The target is an AA1-like domain-containing protein from Fusarium, or possibly one domain of it. The site lies mostly on loops and is rich in acidic side chains. The binder is an antibody Fv, with its heavy chain (HC) and light chain (LC) each numbered sequentially.

Target sequence: MASRELLVVILNHTNEELNLELESPSLEHAHWLASSDSRPPQEILAGESGMLRCEPNHMGRGFEGSVTYRIVGFEMNNKVTFSWNIPYVGLNKYNCSYPADAFNVKVLGGRGNQAVVVFVFEPSLRSDTN

Starting binder: VH: QVHLEESGGGLVKPGGSLRLSCVASGFIFSHLGMSWIRQAPGKGLEWLSYINWDGSEISNADSMKGRFTISRDNARSSLYLQVHSLRVEDTAVYYCARFAFNYLRNSVYFTHWGQGTLVTVSS VL: QSALTQPPSASGTPGQRVTISCSGSSSNIGSYSVHWYQQLPGTAPKLLIYSNNNRKSGVPDRFSGSRSGTSASLAISGLRSEDEADYYCAAWDSGLGGLVFGTGTKVTVL

In silico complex, binder last:
């Protein structure tokens, strides 16, 4: 209970399937919780969600990580990355990398020592300019 | 909303040629592979060709070999099928479609289809 | 030789369950995922089921797909009049180096 813990929720609000990249995920100074549903899912189908749970290896140390998904159907500029940096002291930080000409990611929540962050992967308002 | 609009079909005599076009909207056309599929009247679906996002990779069904050429113009969000030496058996509705490949599932499929353009080859 | 085999027709009354088989070989269904397309009368095909058992967004859950060995099946539970259409299975074929479609099944609602 005193341990820092992060629950990451990924909402796939697009018409595209997401597939976990082979060399993803990445964790630094953290590990996945023991249950099988704590590891990043291999697939997040269109309109569905995925979850992962991680905690630091050592009390009193921050941790960070990321997951990268391939956007199925796209042959280039086809990856979305969700990243977190959970310091021992200070505010949690979240970053995303995505094809901004087609998609957007919103970041919700994610505060505190037992944080829940929600990444909302969604179409860009500019997706129809092509 | 993804939209694909074919055009360029019509009545042509055997031995003739047509250029079929497909204009895309509602997505970033230059990021995706595309295909042509046809359907003869009262018959099933037949895959014809695939072209990748930049046109550097093309795959054709054996039935097309030597007579049909797929191409794309990403600046115009357009896909083309140049058809030559047309025969009566080439009479069909020609569809363009968005191609998807999911290597995790060994899945090759078409996410979206146009309405089709009819080619009639008749003397 | 280049088509997956489907029954030419299937029928049921409203509310019944209808299944459509799709038979292939080790070079296609035995190795690659199966997809299903619905073609309503006078319209273009649309994707219904992809990667064996995933429903395309907006497809009712009364449609389901499965794959076993070199065969696949589409099931329509709770059959409705709007399901009257042609249904095609499809898969990649490594022997041909291309996509193959099934022969098609016309579903009639009695």
């Amino acid at each position: 209970m005193a341990s820092r813990e992060l629950l990451v929720v990924i909402l796939n609000h697009t018409n595209e399937e997401l597939n976990l990249e082979l060399e993803s995920p990445s964790l630094e100074h953290a590990h996945w919780l023991a249950s099988s549903d704590s590891r990043p899912p291999q697939e997040i189908l269109a309109g569905e969600s995925g979850m992962l749970r991680c905690e630091p290896n050592h009390m009193g140390r921050g941790f960070e990580g990321s997951v990268t998904y391939r956007i199925v159907g796209f042959e280039m500029n086809n990856k979305v990355t969700f990243s977190w940096n959970i310091p021992y002291v200070g505010l949690n930080k979240y970053n995303c990398s995505y094809p901004a000409d087609a998609f957007n990611v919103k970041v919700l929540g994610g505060r505190g020592n037992q944080a829940v962050v929600v990444f909302v992967f969604e179409p860009s308002l500019r997706s129809d300019t092509n | 909303q993804v939209h694909l609009e074919e055009s360029g079909g019509g009545l042509v005599k055997p031995g003739g040629s047509l250029r079929l076009s497909c204009v895309a909207s509602g997505f970033i056309f230059s990021h995706l592979g595309m295909s042509w599929i046809r359907q003869a009247p009262g018959k099933g679906l037949e895959w014809l060709s695939y072209i990748n996002w930049d046109g550097s990779e093309i795959s054709n069904a054996d039935s097309m070999k030597g007579r049909f050429t797929i191409s794309r113009d990403n600046a115009r969000s357009s896909l083309y099928l140049q058809v030559h030496s047309l025969r009566v058996e080439d009479t069909a509705v020609y569809y363009c479609a968005r191609f998807a490949f999911n290597y995790l599932r060994n899945s090759v499929y078409f996410t979206h289809w146009g309405q089709g353009t009819l080619v009639t080859v008749s003397s | 030789q280049s088509a997956l085999t489907q029954p030419p027709s299937a029928s049921g009354t409203p509310g019944q369950r209808v299944t459509i088989s799709c038979s292939g070989s080790s070079s296609n269904i035995g190795s690659y995922s199966v997809h299903w397309y619905q073609q309503l009368p006078g319209t273009a095909p649309k994707l219904l089921i992809y990667s064996n058992n995933n429903r395309k967004s907006g497809v009712p859950d009364r449609f389901s797909g499965s794959r076993s060995g070199t065969s696949a099946s589409l099931a329509i539970s709770g059959l409705r009049s709007e399901d009257e259409a042609d249904y095609y299975c499809a898969a990649w074929d490594s022997g041909l180096g291309g996509l193959v479609f099934g022969t098609g099944t016309k579903v009639t609602v009695l």

Every structure and binding outcome here is a computed prediction, with no measurement behind it. Each candidate is compared with the parent sequence, meaning the best design so far.

## Candidate 1

When HC p.Phe29Met and HC p.Gly33Glu are introduced into the parent sequence, predicted binding is greatly weakened. In the parent, HC Phe29 has no stable contact, while the HC Gly33 backbone hydrogen-bonds to target Glu75. The candidate cannot be placed reliably on the target, but a new carboxylate beside Glu75 could both crowd and repel it.

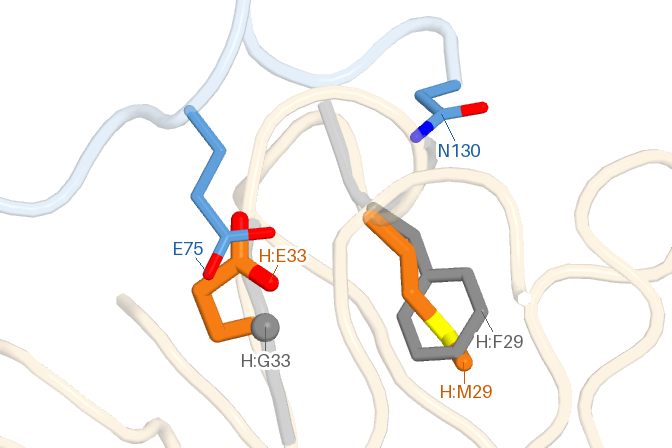
HC p.Gly33Glu and HC p.Phe29Met are overlaid on the parent pose near target Glu75 and Asn130, with old side chains gray, new ones orange and target residues blue. Each close-up shows one of several predicted models, with close polar atoms joined by dashes; the text counts only contacts that most of the models share.

## Candidate 2

For predicted binding, HC p.Ile28Lys with HC p.Gly33Lys is strongly detrimental. The parent's HC Ile28 rests against target Asp101 and Ala102. Both lysines replace residues that contact acids, yet no dependable pose emerges. With either charge faring badly at HC 33, lack of room is a plausible explanation.

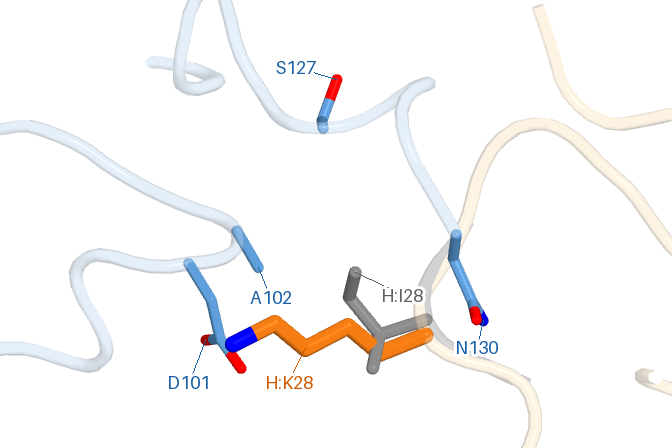
HC p.Ile28Lys is overlaid on the parent pose near target Asp101 and Ala102.

## Candidate 3

With HC p.Ile28Thr and HC p.Phe99Gln, the modelled complex seems more loosely bound. Polar side chains replace two hydrophobic ones: the isoleucine against target Asp101 and Ala102, and a phenylalanine that only grazes target Gly73 and Glu75. The new pose is uncertain, so the contacts cannot say which mutation matters.

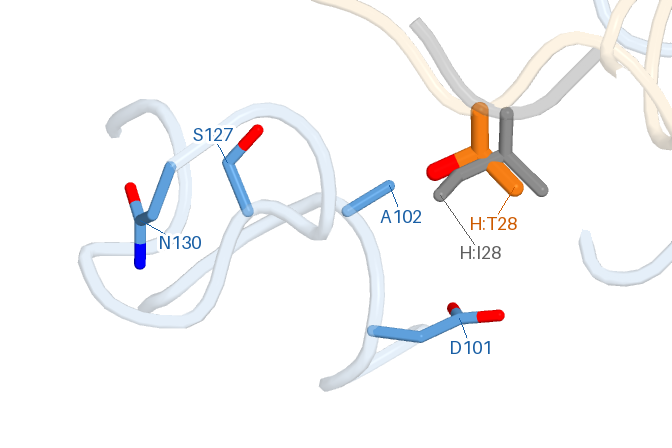
HC p.Ile28Thr is shown with target Asp101 and Ala102.

## Candidate 4

Flagging HC p.Leu32Met with HC p.Gly33Leu: predicted to be far looser than the parent sequence. HC Leu32 originally lies against target Gly73 and Phe74, and the candidate has no reliable pose. An uncharged side chain at HC 33 fares no better than the charged ones, which again suggests crowding, although the methionine may contribute.

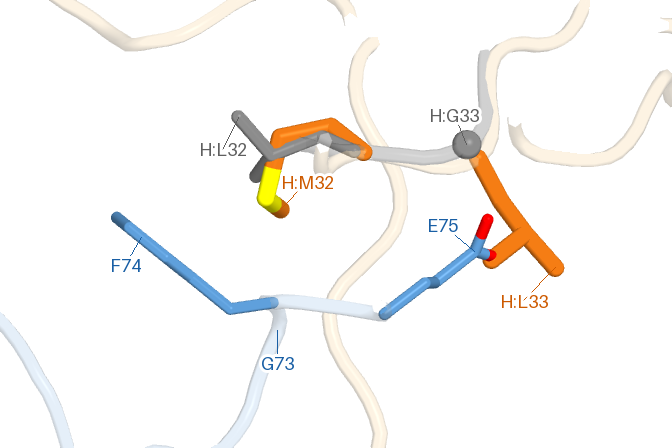
HC p.Leu32Met and HC p.Gly33Leu are overlaid on the parent pose beside target Gly73, Phe74 and Glu75.

## Candidate 5

If HC p.Leu32Asp and HC p.Asn102Tyr are introduced, the computed verdict for binding is severe impairment. In the parent, HC Asn102 hydrogen-bonds to target Glu17 and Asn19 and touches target Val72. The model settles on no clear pose. A bulky ring probably cannot reproduce the compact amide's bonds, and aspartate would put a charge against hydrophobic target Phe74.

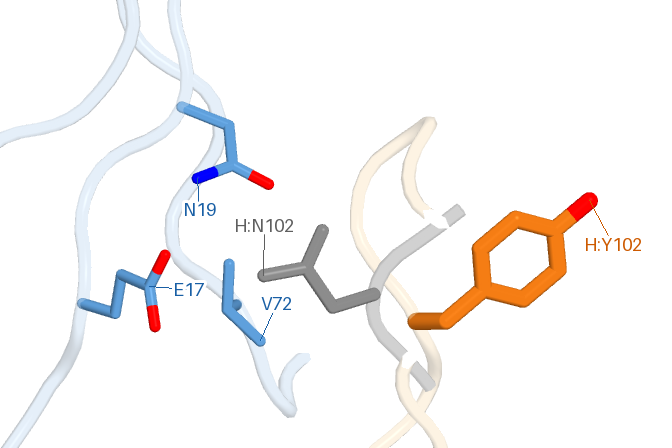
HC p.Asn102Tyr is overlaid on the parent pose among target Glu17, Asn19 and Val72.

## Candidate 6

When HC p.Ser30Leu and HC p.Gly33Asp are introduced, binding is expected to weaken sharply. HC Ser30 only brushes target Met76 in the parent, and the candidate's placement is unresolved. The aspartate is the likelier cause, since it adds both bulk and negative charge next to target Glu75.

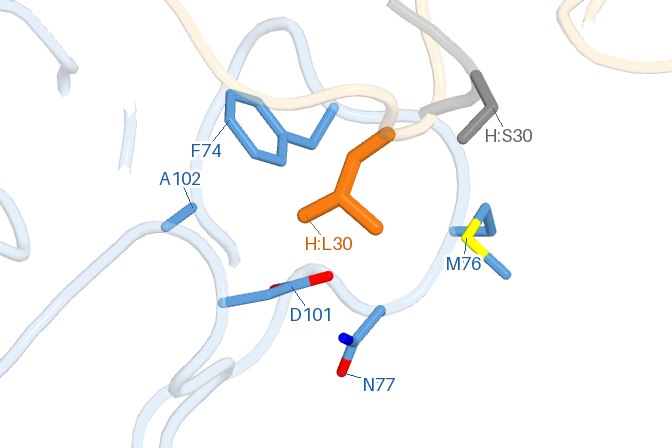
HC p.Ser30Leu is overlaid on the parent pose near target Phe74, Met76 and Asn77.

## Candidate 7

For modelled binding, HC p.Tyr109Arg with LC p.Asn54Trp is highly detrimental. Both original residues are peripheral: HC Tyr109 skims target Glu17 and Val72, and LC Asn54 skims target Glu17 and Leu45. No trustworthy pose results, and such faint original contacts do not explain so large a loss.

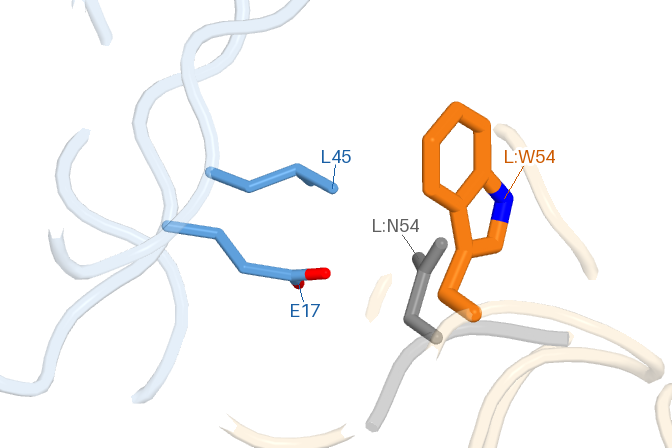
LC p.Asn54Trp is shown with target Glu17 and Leu45.

## Candidate 8

With HC p.His31Tyr and HC p.Leu32Val, the predicted complex seems much more tightly bound. HC Tyr31 keeps the histidine's packing against target Phe74, Met76 and Asn77, and its backbone hydrogen bond with target Glu75. It also reaches target Asp101 and hydrogen-bonds to both that residue and Asn77, as suits a longer ring tipped with a hydroxyl. The smaller HC Val32 keeps target Phe74 but gives up Gly73.

The tyrosine's added contacts are suggestive, but the gain belongs to the pair. Both mutations enter the parent sequence.

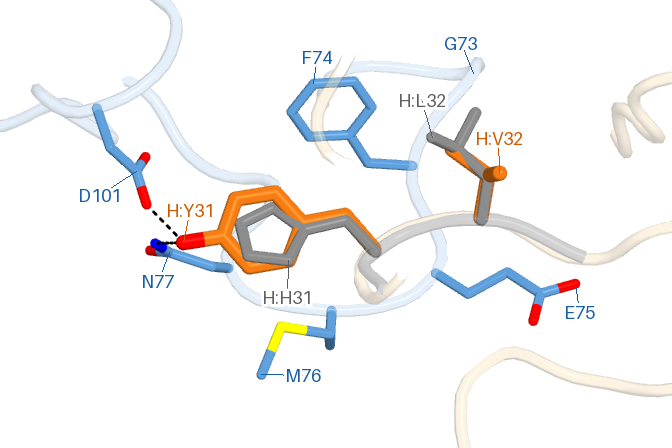
HC p.His31Tyr and HC p.Leu32Val are shown with target Phe74, Glu75, Met76, Asn77 and Asp101.

## Candidate 9

Flagging HC p.Tyr103Pro with LC p.Asn54Arg: probably tighter than the parent sequence, by prediction. In the current parent, LC Asn54 lies against target Leu45. Arginine keeps that contact and adds salt bridges to target Glu17 and Glu43, its long cationic side chain spanning the two acids. HC Pro103 makes less contact with target Arg70 than the tyrosine does, though it may stiffen the loop.

Elsewhere, HC Leu104 now meets target Glu43, and LC Tyr50 packs against and hydrogen-bonds to target Glu17. Both mutations are carried forward.

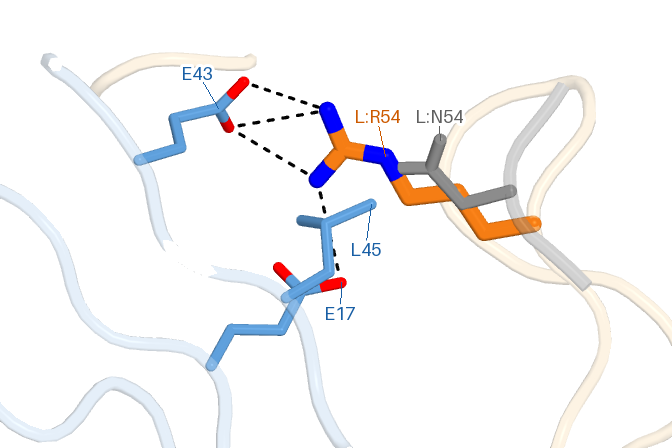
LC p.Asn54Arg is shown with target Glu17, Glu43 and Leu45.

## Candidate 10

If HC p.Tyr31Asn and LC p.Gly97Pro are introduced, the predicted verdict is impairment. HC Asn31 retains target Phe74 and Met76 and the hydrogen bonds to Glu75 and Asn77, but loses Asp101 and the packing against Asn77. A short polar side chain may cover this patch poorly. LC 97 has no lasting target contact either way, although proline could act through loop shape. The parent sequence stands.

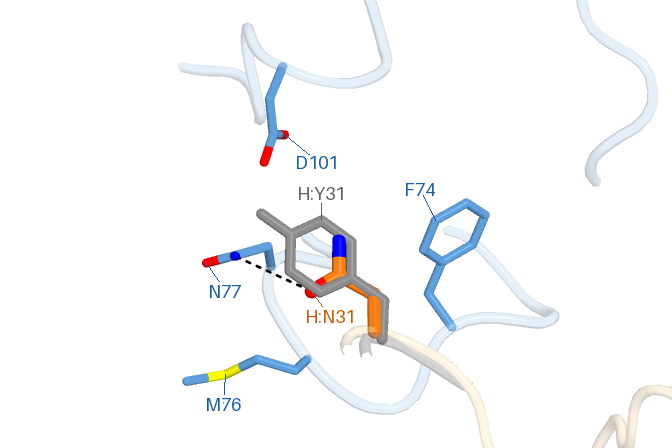
HC p.Tyr31Asn is shown with target Phe74, Met76, Asn77 and Asp101.

## Candidate 11

When HC p.Ala100Val and LC p.Lys56Pro are introduced, predicted binding is improved. HC Ala100 makes no stable contact, whereas valine reaches target Val72 and Gly73, apparently filling a small hydrophobic gap. HC Arg98 also gains a hydrogen bond to the target Gly73 backbone. LC 56 stays off the target, so any contribution from it would be indirect. Both mutations join the parent sequence.

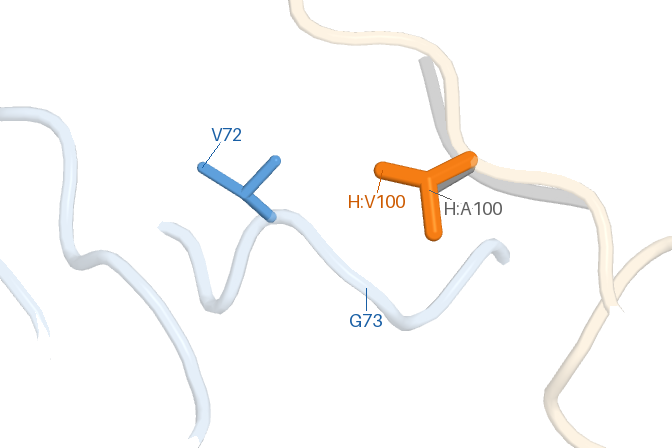
HC p.Ala100Val is shown with target Val72 and Gly73.

## Candidate 12

For predicted binding, HC p.Phe27His with HC p.Phe99Tyr is roughly neutral. HC 27 trades a glancing contact with target Asn130 for packing against Ser127, and HC Ile28 picks up target Phe74. HC Tyr99, like the phenylalanine, only grazes target Glu75. These ring-for-ring exchanges seem tolerated, but the added contacts bring no clear benefit and the parent sequence is kept.

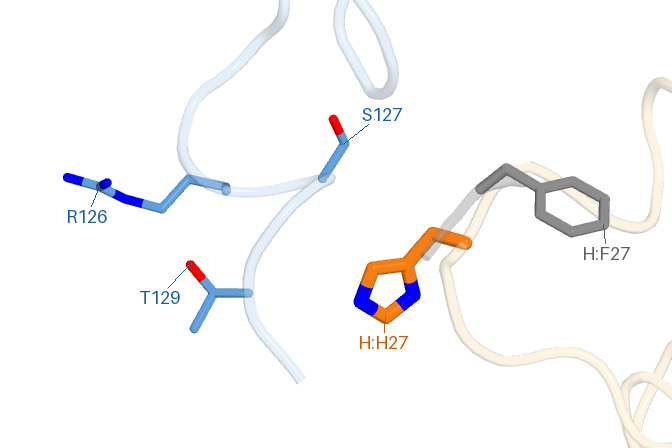
HC p.Phe27His is shown near target Arg126, Ser127 and Thr129, with the parent overlaid on the new pose.

## Candidate 13

With HC p.Gly26Leu and HC p.Tyr31Met, the modelled complex seems about as tightly bound. HC 26 loses a faint contact with target Asn130. HC Met31 keeps target Phe74, Met76 and the backbone bond with Glu75, but drops Asn77 and Asp101. HC Arg98 gains packing against target Gly73, while HC Val100 loses target Val72.

The tyrosine's side-chain hydrogen bonds therefore look dispensable here. Hydrophobic coverage, which methionine offers and asparagine largely lacks, may matter more. Neither mutation is carried forward.

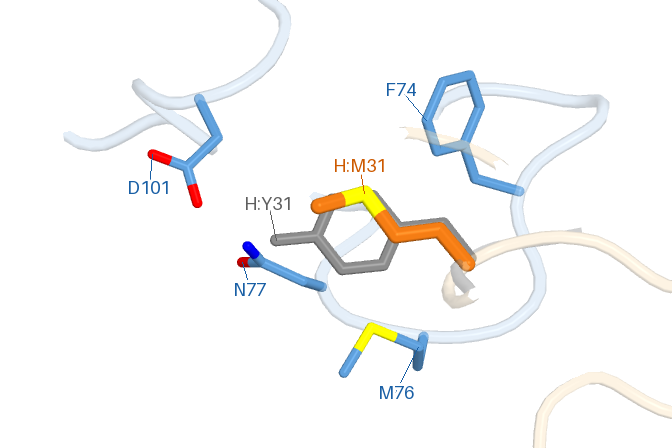
HC p.Tyr31Met is shown with target Phe74, Met76, Asn77 and Asp101.

## Candidate 14

Flagging HC p.Ile28Val with HC p.Asn102Gly: expected to be much looser than the parent sequence. HC Ile28 by now only skims the target, and valine packs against target Ala102. HC Gly102, however, loses the hydrogen bonds to target Glu17 and Asn19 and the contact with Val72. HC Val100 also loses target Val72, and HC Leu104 loses target Asn19 and Glu43. These spreading losses suggest that the asparagine holds this loop in place.

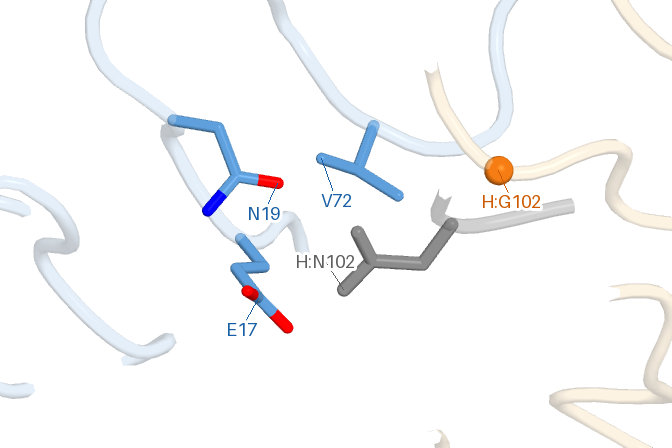
HC p.Asn102Gly is shown with target Glu17, Asn19 and Val72.

## Candidate 15

If HC p.Trp53Lys and LC p.Arg54Met are introduced, the computed verdict is major impairment. HC Lys53 keeps the tryptophan's backbone bond to target Glu75 and its contacts with Glu75 and Met76, though with a narrower side chain. LC Met54 keeps target Leu45 but cannot form the salt bridges to Glu17 and Glu43. HC Asn102 also loses its bond to target Glu17, and HC Leu104 loses target Glu43. The pattern points toward the missing arginine, without clearing the lysine.

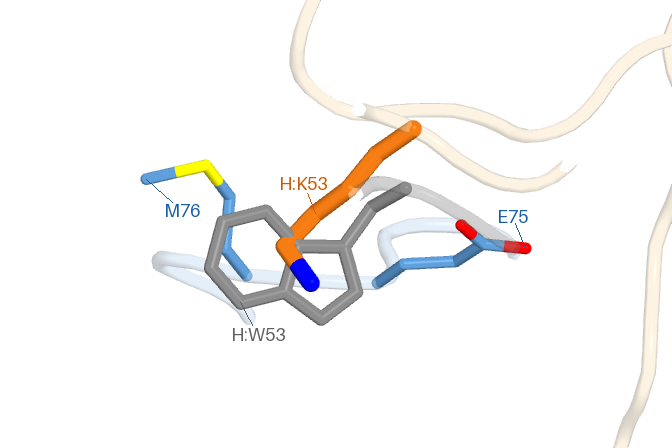
HC p.Trp53Lys is shown with target Glu75 and Met76.

## Candidate 16

When HC p.Ile28Gln and HC p.Arg105Lys are introduced, predicted binding is weakened. HC Gln28 packs against target Asp101 and Ala102, which the isoleucine only skims, and hydrogen-bonds to the Asp101 backbone. HC Lys105 preserves the arginine's salt bridge to target Glu43. The contacts do not account for the decline, and the parent sequence stands.

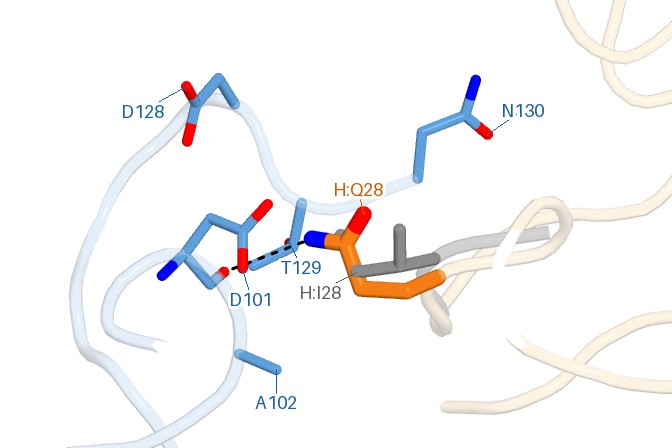
HC p.Ile28Gln is shown with target Asp101, Ala102 and Thr129.

## Candidate 17

For predicted binding, HC p.Tyr31Phe with HC p.Gly33Ser is strongly detrimental. HC Phe31 keeps its packing against target Phe74, Met76 and Asn77 and its backbone bond with Glu75, but loses Asp101 and the hydrogen bond to Asn77. HC Ser33 hydrogen-bonds to target Glu75 in place of glycine's backbone bond, and HC Val100 loses target Val72. Since methionine is tolerated at HC 31 without a hydroxyl, serine is the stronger suspect: even a small side chain may disturb the fit around Glu75.

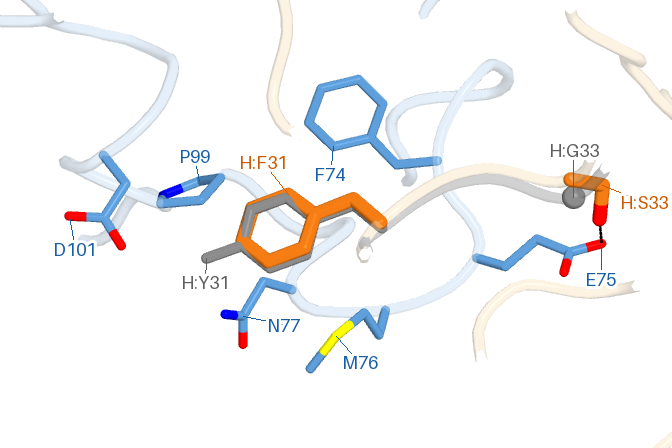
HC p.Tyr31Phe and HC p.Gly33Ser are shown with target Phe74, Glu75, Met76, Asn77 and Asp101.

## The final design

The best design is candidate 11, predicted to bind far better than the start and with a confidently modelled interface. It carries HC p.His31Tyr, p.Leu32Val, p.Ala100Val and p.Tyr103Pro, with LC p.Asn54Arg and p.Lys56Pro.

Final binder: VH: QVHLEESGGGLVKPGGSLRLSCVASGFIFSYVGMSWIRQAPGKGLEWLSYINWDGSEISNADSMKGRFTISRDNARSSLYLQVHSLRVEDTAVYYCARFVFNPLRNSVYFTHWGQGTLVTVSS VL: QSALTQPPSASGTPGQRVTISCSGSSSNIGSYSVHWYQQLPGTAPKLLIYSNNRRPSGVPDRFSGSRSGTSASLAISGLRSEDEADYYCAAWDSGLGGLVFGTGTKVTVL

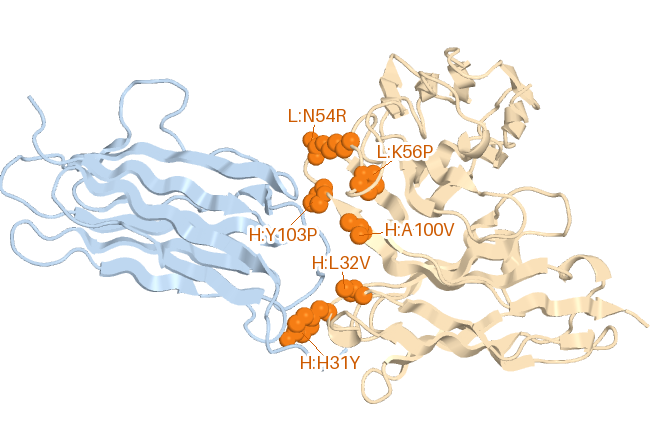
The whole final complex is shown with the target pale blue, the binder pale orange and the side chains that differ from the start as orange spheres.

## What the predictions favor

Around target Glu75, the predictions favor a close fit built on hydrogen bonds from HC Tyr50 and the backbones of HC 31, Gly33 and Trp53. On neighbouring target Phe74 and Met76 they favor a large, mostly hydrophobic side chain at HC 31, with tyrosine preferred and methionine tolerated. Valines at HC 32 and HC 100 supply compact packing against target Phe74 and Val72, respectively.

On the acidic side of the site, they favor arginines: HC Arg98 for target Glu16, HC Arg105 for Glu43, and LC Arg54 for both Glu17 and Glu43. The small amide of HC Asn102 links target Glu17 and Asn19, supported by LC Tyr50 and HC Leu104.

The predictions argue against any of the side chains tried at HC 33, against replacing HC Asn102 with a ring or glycine, and against removing the charge at LC 54. Extra peripheral contacts around HC 27 and HC 28 bring no evident gain. Because every candidate changes two positions, each preference for a single residue remains an inference.